# Antibody Fv design review: ParE from Aminicella lysinilytica

The target was the plasmid stabilization system protein ParE from Aminicella lysinilytica.

Target sequence: MGKCSISFASPAKDDIMQIRTYISNVLKNKKAARDTIDIIERAVMSLSEMPERGRKVLDEDIDAQGIRFIIAGNFVIFFRIDAESIIIIRILHNKRNWRELLQGDSKQVKE

Starting Fv, numbered sequentially along each chain: VH: EVQLQESGAELMKPGASVKISCKATGYDLDNNLMEWIKQRPGHSLEWIGEILLGLGQAYYNEKVKGKVTFTADASSNTAYMQLSSLTSEDSAVYYCARDDWVIDYWGQGTTLTVSS VL: DIELTQSPATLSVTPGDSVSLSCRASQSVSKLLHWYQQKSHESPRLLIKYASTLMSGIPSRFSGSGSGTDFTLSINSVETEDFGVYFCQQSYDLPSTFGGGTKLDIK

The two are predicted to dock like this:
Amino acid sequence: MGKCSISFASPAKDDIMQIRTYISNVLKNKKAARDTIDIIERAVMSLSEMPERGRKVLDEDIDAQGIRFIIAGNFVIFFRIDAESIIIIRILHNKRNWRELLQGDSKQVKE
Amino acid sequence: EVQLQESGAELMKPGASVKISCKATGYDLDNNLMEWIKQRPGHSLEWIGEILLGLGQAYYNEKVKGKVTFTADASSNTAYMQLSSLTSEDSAVYYCARDDWVIDYWGQGTTLTVSS
Amino acid sequence: DIELTQSPATLSVTPGDSVSLSCRASQSVSKLLHWYQQKSHESPRLLIKYASTLMSGIPSRFSGSGSGTDFTLSINSVETEDFGVYFCQQSYDLPSTFGGGTKLDIK
């Protein structure tokens, strides 16, 4: 098994930006923002090897087939393995409602 | 340093319930999987399940369906495992363990003895 | 469930001998196979993670190899402190499972 390529879905790119901006600008802590992004980046890059170490999301209430996760500090990295590619789906603080965010299309919340 | 301190040995009668605690120090329980593992005398290790408090997610071995419940208290950084309707088959040492995508730290074990 | 079969069940050796312990999985677990040592009346201790990565503080006489279904823990020149039971564990899929163990005894 060679290294898998890593790509980010648009919501995951937005997630990273929001995390950095919140810590840097709202909490006024640029060092913590840098340290947090570094932890997340290292965890993401580690998925290029042995991505199956991520736990599957097993939930009777959501259809999250094939989605796995790993932890990076206070954040959860949700991803899918697609052939030789790792697709980062979301990067969310562990206190957020990740079930709702993974289940819902961000553009199709109808109630 | 990472440490997991379990509650002390328990002597119980059949049919009772018991709650084993596991206090974590040196890391935040919210950010790591907590594994629970059973070892009967002379037997191998048996995975009971895991909880990730930060995701509100608990996974149980089908073999313990209905017998085991995991809970945790973030404010005290303590995980709990409750076993109900105890039988002699529940007599074992029970470990809590931190899982950082591999089980790297173990509690000292809680010996449970169920006898009539 | 992924079954892990360890062999031999017991291995009697003299200090200074070199040994290999086997763990075979019923299906591929990639490299998500870990080795633990348990001495009498103690908790298990992680020796090797991900088939071959030696944990900090573990003597270099321990090594691991394998991928997929066949894994080996090797101890080069066994010391008296190495006697005990060795377990493999897979974290590839739930439920996580352990092998039956190999007891390393003094001859």
């Amino acid at each position: 098994m060679g290294k898998c390529s890593i790509s980010f879905a648009s919501p995951a790119k937005d997630d990273i930006m929001q995390i950095r901006t919140y810590i840097s600008n709202v909490l006024k802590n640029k060092k913590a923002a840098r340290d947090t992004i570094d932890i997340i980046e290292r965890a993401v890059m580690s998925l290029s090897e042995m991505p199956e170490r991520g736990r599957k999301v097993l939930d009777e209430d959501i259809d999250a087939q094939g989605i796995r996760f790993i932890i990076a500090g206070n954040f959860v990295i949700f991803f899918r393995i697609d052939a030789e590619s790792i697709i980062i789906i979301r990067i969310l603080h562990n206190k957020r409602n990740w079930r709702e965010l993974l289940q819902g299309d961000s553009k199709q919340v109808k109630e | 340093e990472v440490q997991l301190q379990e509650s002390g040995a328990e002597l119980m009668k059949p049919g009772a319930s018991v709650k084993i605690s596991c206090k974590a120090t040196g890391y935040d329980l919210d950010n790591n999987l907590m594994e629970w593992i059973k070892q009967r005398p002379g037997h191998s290790l048996e995975w009971i399940g895991e909880i990730l408090l930060g995701l509100g997610q608990a996974y149980y071995n089908e073999k313990v369906k209905g017998k085991v419940t995991f809970t945790a208290d973030a404010s005290s950084n303590t995980a709990y495992m409750q076993l109900s309707s105890l039988t002699s088959e529940d007599s074992a040492v029970y470990y809590c363990a931190r899982d950082d995508w591999v089980i790297d730290y173990w509690g000292q074990g809680t010996t449970l003895t169920v006898s009539s | 469930d992924i079954e892990l079969t360890q062999s031999p069940a017991t291995l009697s050796v003299t200090p200074g001998d070199s040994v290999s312990l086997s763990c075979r999985a019923s299906q591929s677990v990639s490299k998500l196979l870990h080795w633990y040592q348990q001495k009498s009346h103690e908790s298990p201790r992680l020796l090797i993670k991900y088939a071959s990565t030696l944990m900090s503080g573990i003597p270099s006489r321990f090594s691991g190899s394998g991928s997929g279904t066949d894994f080996t823990l090797s101890i080069n020149s066994v010391e008296t402190e190495d006697f005990g039971v060795y377990f493999c564990q897979q974290s590839y899929d739930l439920p996580s499972t352990f092998g039956g163990g190999t007891k390393l005894d003094i001859k």

Every structure here was predicted, and every statement about binding was inferred from those models rather than measured.

## 1. VH L33N

VH L33, in CDR-H1, lay against R55 in a loop of the target. The asparagine mutant ranked far worse than the starting design, which remained the template. No reliable complex could be modelled. An arginine has a greasy stem beneath its charged tip, and a short, polar asparagine was probably a poor substitute for leucine beside it.

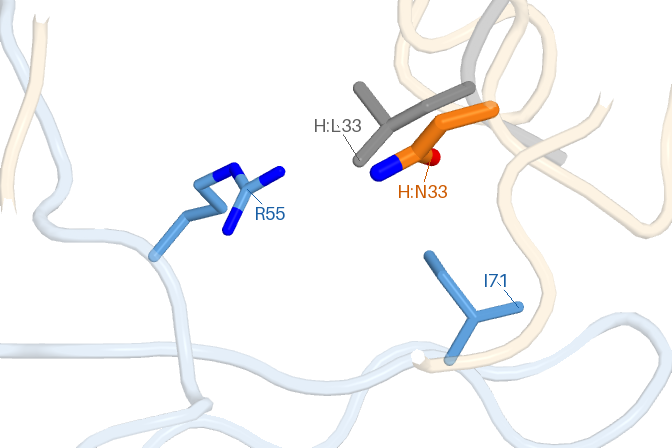
VH L33N is shown near target R55 and I71, with the old side chain in gray, the new one in orange and the target's residues in blue. Each close-up shows one of several predicted models, with close polar atoms joined by dashes; the text counts only contacts that most of the models share.

## 2. VH L55F

In CDR-H2, VH L55 nestled among target F69, V76 and W98 and made a backbone hydrogen bond to W98. Phenylalanine scored about level with the template and was not kept.

The ring touched target V76, F78, N94 and W98, giving up F69 and the hydrogen bond. Elsewhere, VL L94 reached target L58, while VH Y59 lost its bond to the target K56 backbone. The patch seemed able to accept a larger hydrophobe, with gains and losses roughly cancelling.

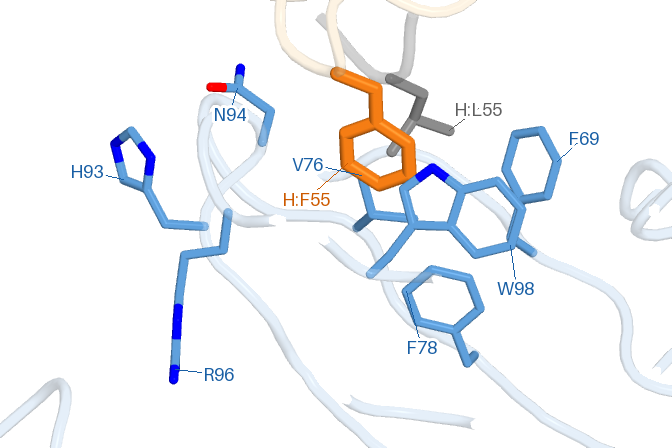
VH L55F is shown with target residues including F69, V76, F78, N94 and W98.

## 3. VH G54L + VL D93S

VH G54, in CDR-H2, only grazed target N94, and VL D93, in CDR-L3, was similarly marginal against target K56. Together the mutations scored far below the template, and the Fv could not be placed with confidence. Leucine may have crowded the interface, or serine may have removed a useful attraction to the lysine. The pair did not separate these possibilities.

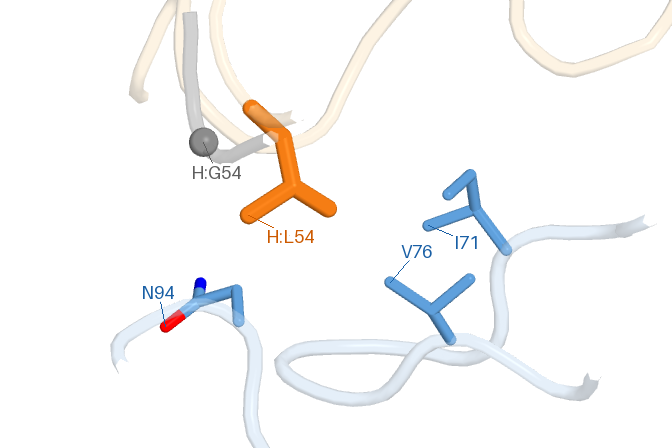
VH G54L is shown near target I71, V76 and N94.

## 4. VH L55E

This mutation put a charge in place of the leucine that contacted target F69, V76 and W98. It was expected to hurt binding, and the template stayed as it was. The prediction gave no dependable arrangement to inspect. A carboxylate is costly to strip of water, which may explain why this hydrophobic patch accepted phenylalanine more readily than glutamate.

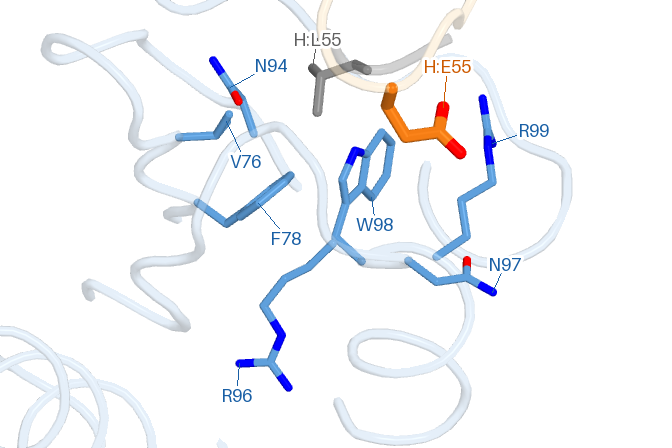
VH L55E is shown with target residues including V76, F78, W98 and R99.

## 5. VL S30K

VL S30, in CDR-L1, had no consistent contact with the target. With lysine there, the mutant ranked better and became the new template.

VL K30 lay alongside E52, on a target helix, and formed a salt bridge with it. The longer, positive side chain apparently reached an acid that serine could not, adding an interaction at a previously idle position.

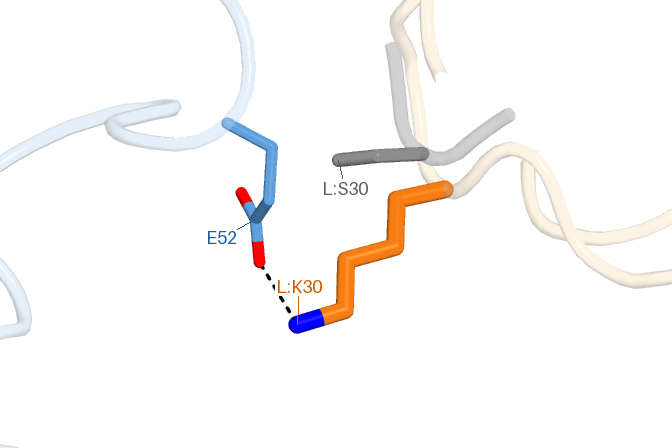
VL S30K is shown beside target E52.

## 6. VH D99M

VH D99, in CDR-H3, formed a salt bridge to target R55, as did VH E35 and VH E50. Methionine scored below the template and was dropped.

It made only glancing contact with R55, and nearby VH W101 lost its contacts with target R55, F69 and I71. The likeliest cause was the missing charge, suggesting that the other acids around the arginine did not make this one redundant.

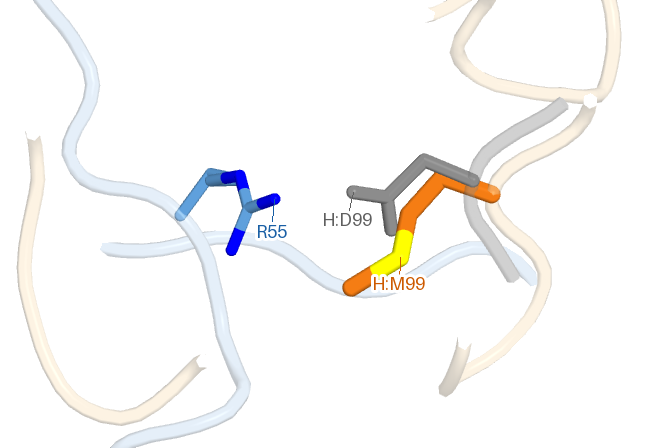
VH D99M is shown beside target R55.

## 7. VH N31V

From CDR-H1, VH N31 hydrogen-bonded to the target loop residues N74 and N94. Valine was expected to make little difference, and the template kept its asparagine.

The valine rested against target G73 and made neither hydrogen bond. Polar contacts that compete with water often bring little net gain, which may be why a small nonpolar contact could replace them.

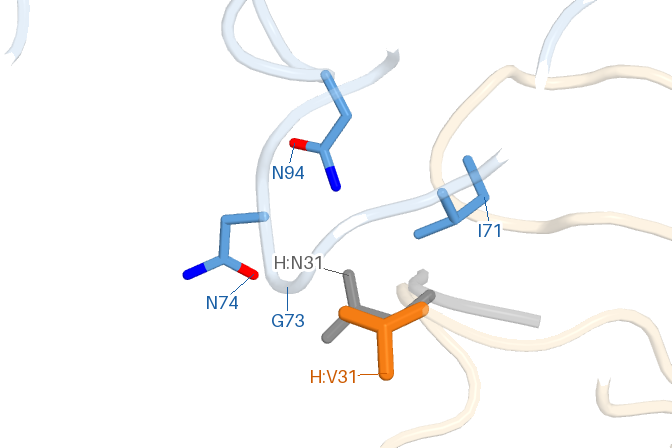
VH N31V is shown near target I71, G73, N74 and N94.

## 8. VH Q57W

In the current template, VH Q57 of CDR-H2 hydrogen-bonded to the backbone of target K56 and L58. The tryptophan mutant ranked about the same and was not carried forward.

Its ring traded those bonds for contact with target F69 and W98, while VH W101 lost touch with target R55, F69 and I71. The new aromatic packing seemed only to make up for what was given away.

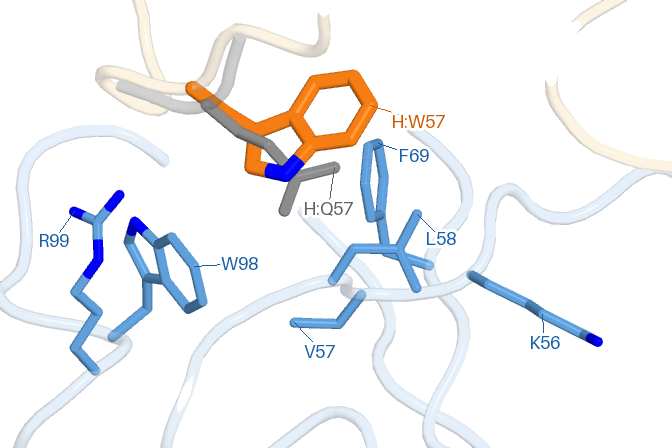
VH Q57W is shown with target residues including K56, L58, F69 and W98.

## 9. VL Y92A

The ring of VL Y92, in CDR-L3, leaned on target E52. Cutting it back to alanine sent the mutant far below the template, with no trustworthy binding mode. The tyrosine probably supplied a broad surface against the target helix that a methyl group could not replace. It may also have supported the neighboring VL loops.

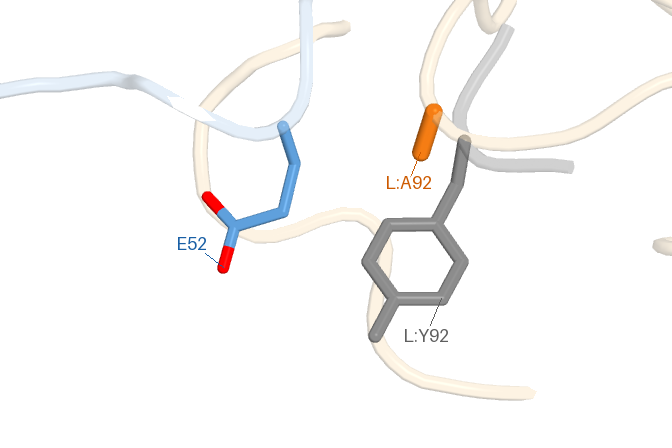
VL Y92A is shown beside target E52.

## 10. VH N31R + VL Y50M

VH N31 made hydrogen bonds to target N74 and N94, while VL Y50, in CDR-L2, lay against target M50 and R53. The double mutant ranked far worse and was discarded.

Its position on the target was too uncertain to read contacts from. The tolerance of VH N31V hinted that the lost hydrogen bonds were not the main problem. The arginine's bulk and charge, the loss of the tyrosine ring, or both could have been responsible.

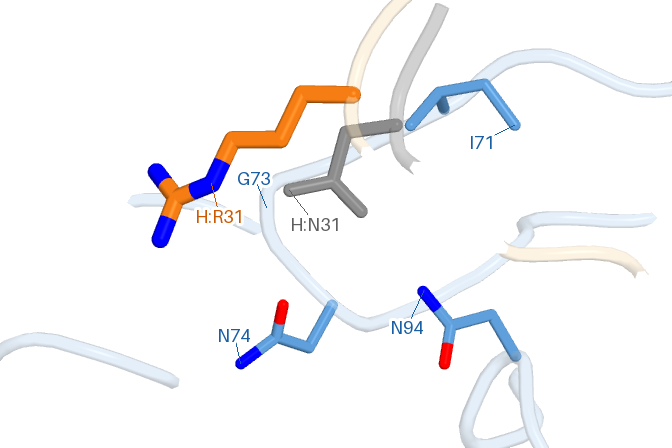
VH N31R is shown near target I71, G73, N74 and N94.

## 11. VH L55Y

By this stage, VH L55 contacted target F78 as well as F69, V76 and W98, and retained its backbone hydrogen bond to W98. Tyrosine was expected to hurt, so leucine stayed.

Like phenylalanine, it touched target V76, F78, N94 and W98 at the expense of F69 and the W98 bond. It added a hydrogen bond to the target H93 backbone, but VH W101 lost contact with target R55 and F69. Since phenylalanine had been neutral, albeit in the earlier template, the hydroxyl may have cost more to accommodate than its bond returned.

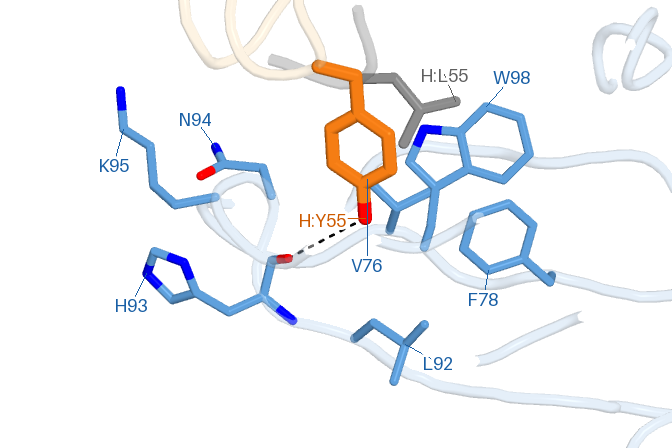
VH L55Y is shown with target residues including V76, F78, H93, N94 and W98.

## 12. VH D30E + VH L33W

Both mutations fell in CDR-H1, where VH D30 formed a salt bridge with target K95 and VH L33 contacted target R55. The pair scored below the template and was left behind.

VH E30 kept the negative charge but only brushed K95. VH W33 touched both R55 and target F69, while VH W101 lost target R55, F69 and I71. One tryptophan may have displaced the other, though the lost salt bridge could also have contributed, and neither mutation was tested alone.

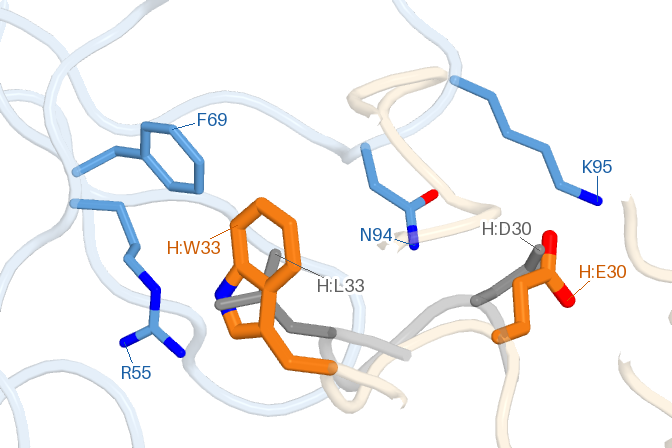
VH L33W and VH D30E are shown with target R55, F69, N94 and K95.

## 13. VL K31M

VL K31, in CDR-L1, made only slight contact with target M50 in the template. Methionine ranked far worse, and no convincing complex emerged. So marginal a contact did not explain so large a drop. The lysine's charge or its influence on the loop may have mattered, and it stayed in place.

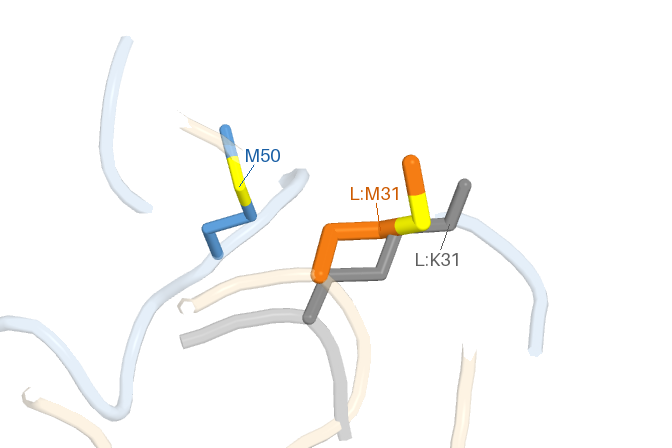
VL K31M is shown beside target M50.

## 14. VH D30Y

Here the aspartate that paired with target K95 was replaced by an uncharged aromatic residue. The mutant scored on a par with the template, which was retained.

VH Y30 lost the salt bridge and settled against target N94 instead. The charge pair therefore appeared replaceable, perhaps because the ring offered a contact of similar value on the same target loop.

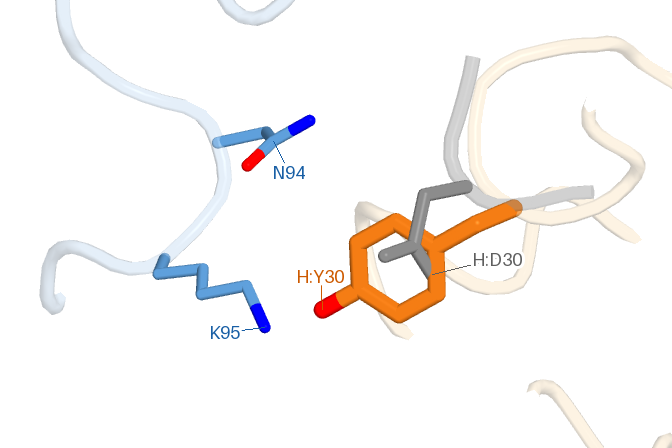
VH D30Y is shown with target N94 and K95.

## 15. VH D30G

This mutation removed the side chain that bridged to target K95 altogether. It was expected to hurt binding and was not adopted.

VH G30 made no lasting contact, and VH W101 lost its contact with target R55. Read alongside the tyrosine mutant, this suggested that the position needed some hold on the target N94 and K95 loop, whether by charge or by packing. Glycine may also have loosened CDR-H1.

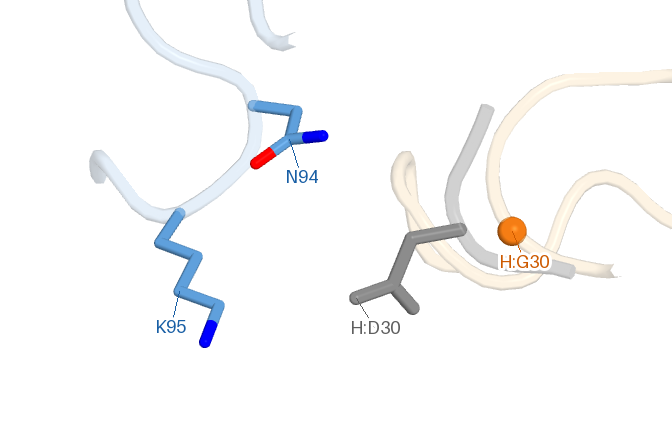
VH D30G is shown with target N94 and K95.

## 16. VH G54V + VH W101E

VH G54 lay at the fringe of target N94 and K95. VH W101, in CDR-H3, spread across target R53, G54, R55, F69, I70 and I71. The double mutant scored above the template and replaced it.

VH E101 lay against target R53 and formed a salt bridge with it. VH V54 reached target F69 and I71, two strand residues the tryptophan had covered, while VH L55 lost contact with target V76. The mutations plausibly divided the tryptophan's work, with an acid for the arginine and a compact hydrophobe for the strand. Neither could be credited alone. The result did show that VH position 54 could accept a side chain, although the earlier mutant containing VH G54L remained unexplained.

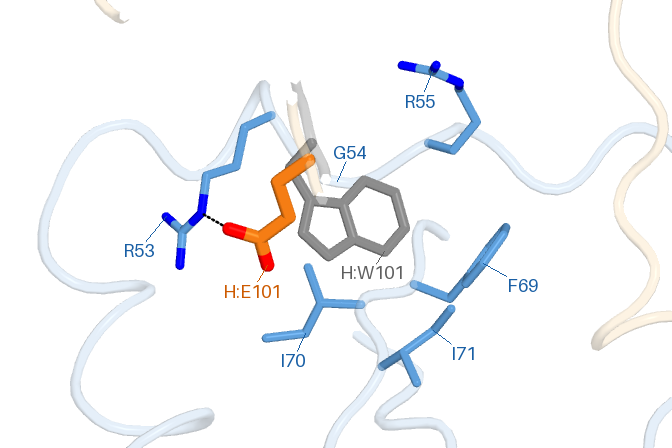
VH W101E is shown with target residues including R53, R55, F69 and I71.

## 17. VL S96L

VL S96, in CDR-L3, had no regular partner on the target. Leucine ranked better, and the mutation was carried forward.

VL L96 only skimmed target R55, while VH Y59 gained a hydrogen bond to the target L58 backbone. The direct contact explained little. This part of CDR-L3 commonly sits between VH and VL, so leucine may have filled space there and steadied the loops around R55.

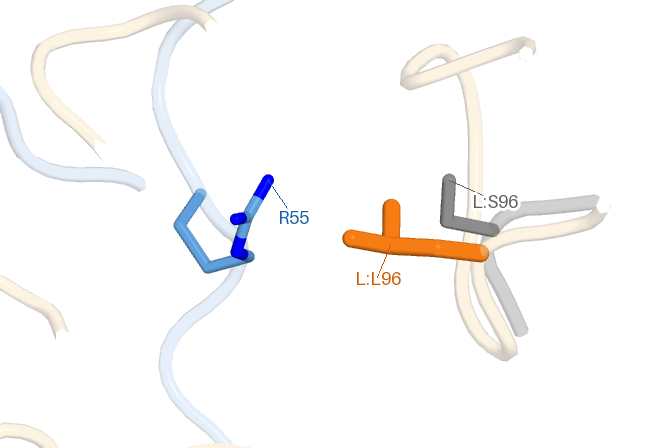
VL S96L is shown beside target R55.

## The final design and what ParE wanted

The best design combined VH G54V + VH W101E + VL S30K + VL S96L. It ranked far better than the start, and its interface was predicted with confidence.

Final Fv: VH: EVQLQESGAELMKPGASVKISCKATGYDLDNNLMEWIKQRPGHSLEWIGEILLVLGQAYYNEKVKGKVTFTADASSNTAYMQLSSLTSEDSAVYYCARDDEVIDYWGQGTTLTVSS VL: DIELTQSPATLSVTPGDSVSLSCRASQSVKKLLHWYQQKSHESPRLLIKYASTLMSGIPSRFSGSGSGTDFTLSINSVETEDFGVYFCQQSYDLPLTFGGGTKLDIK

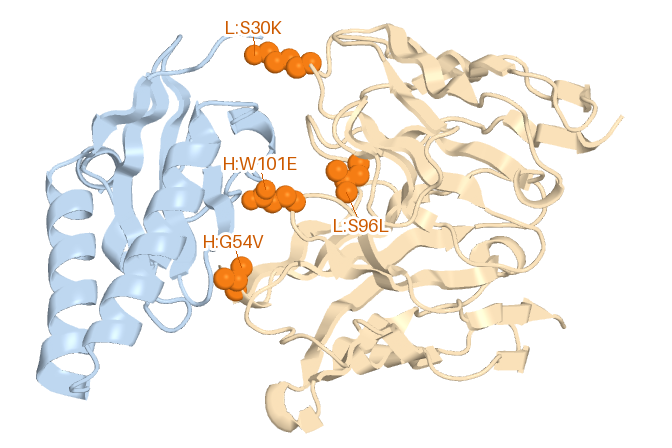
The whole final complex is shown with the target in pale blue, the Fv in pale orange and the side chains that differ from the start as orange spheres.

The predictions favored acids and hydrophobes together around target R55. VH E35, E50 and D99 supplied the salt bridges, although only D99 was tested, while VH L33 and VL L94 flanked the arginine. On the adjacent helix, they favored matched charges, with VL K30 facing target E52 and VH E101 facing target R53, the latter introduced together with VH V54. VL Y92, L32 and Y50 provided the packing there.

Against target F69, I71, F78 and W98, the models favored moderate-sized hydrophobes, supplied by VH L52, V54 and L55. Larger rings at VH positions 55 and 57 brought no gain. Leucine was preferred to serine at VL position 96, possibly for support. The edge near target N74, N94 and K95 was more permissive, accepting aspartate or tyrosine at VH position 30 and asparagine or valine at VH position 31.

The predictions argued against a polar replacement for VH L33, a neutral one for VH D99, an acid or tyrosine at VH position 55, and glycine at VH position 30. They also strongly favored keeping the ring of VL Y92 and leaving VL K31 alone, however little that lysine appeared to touch.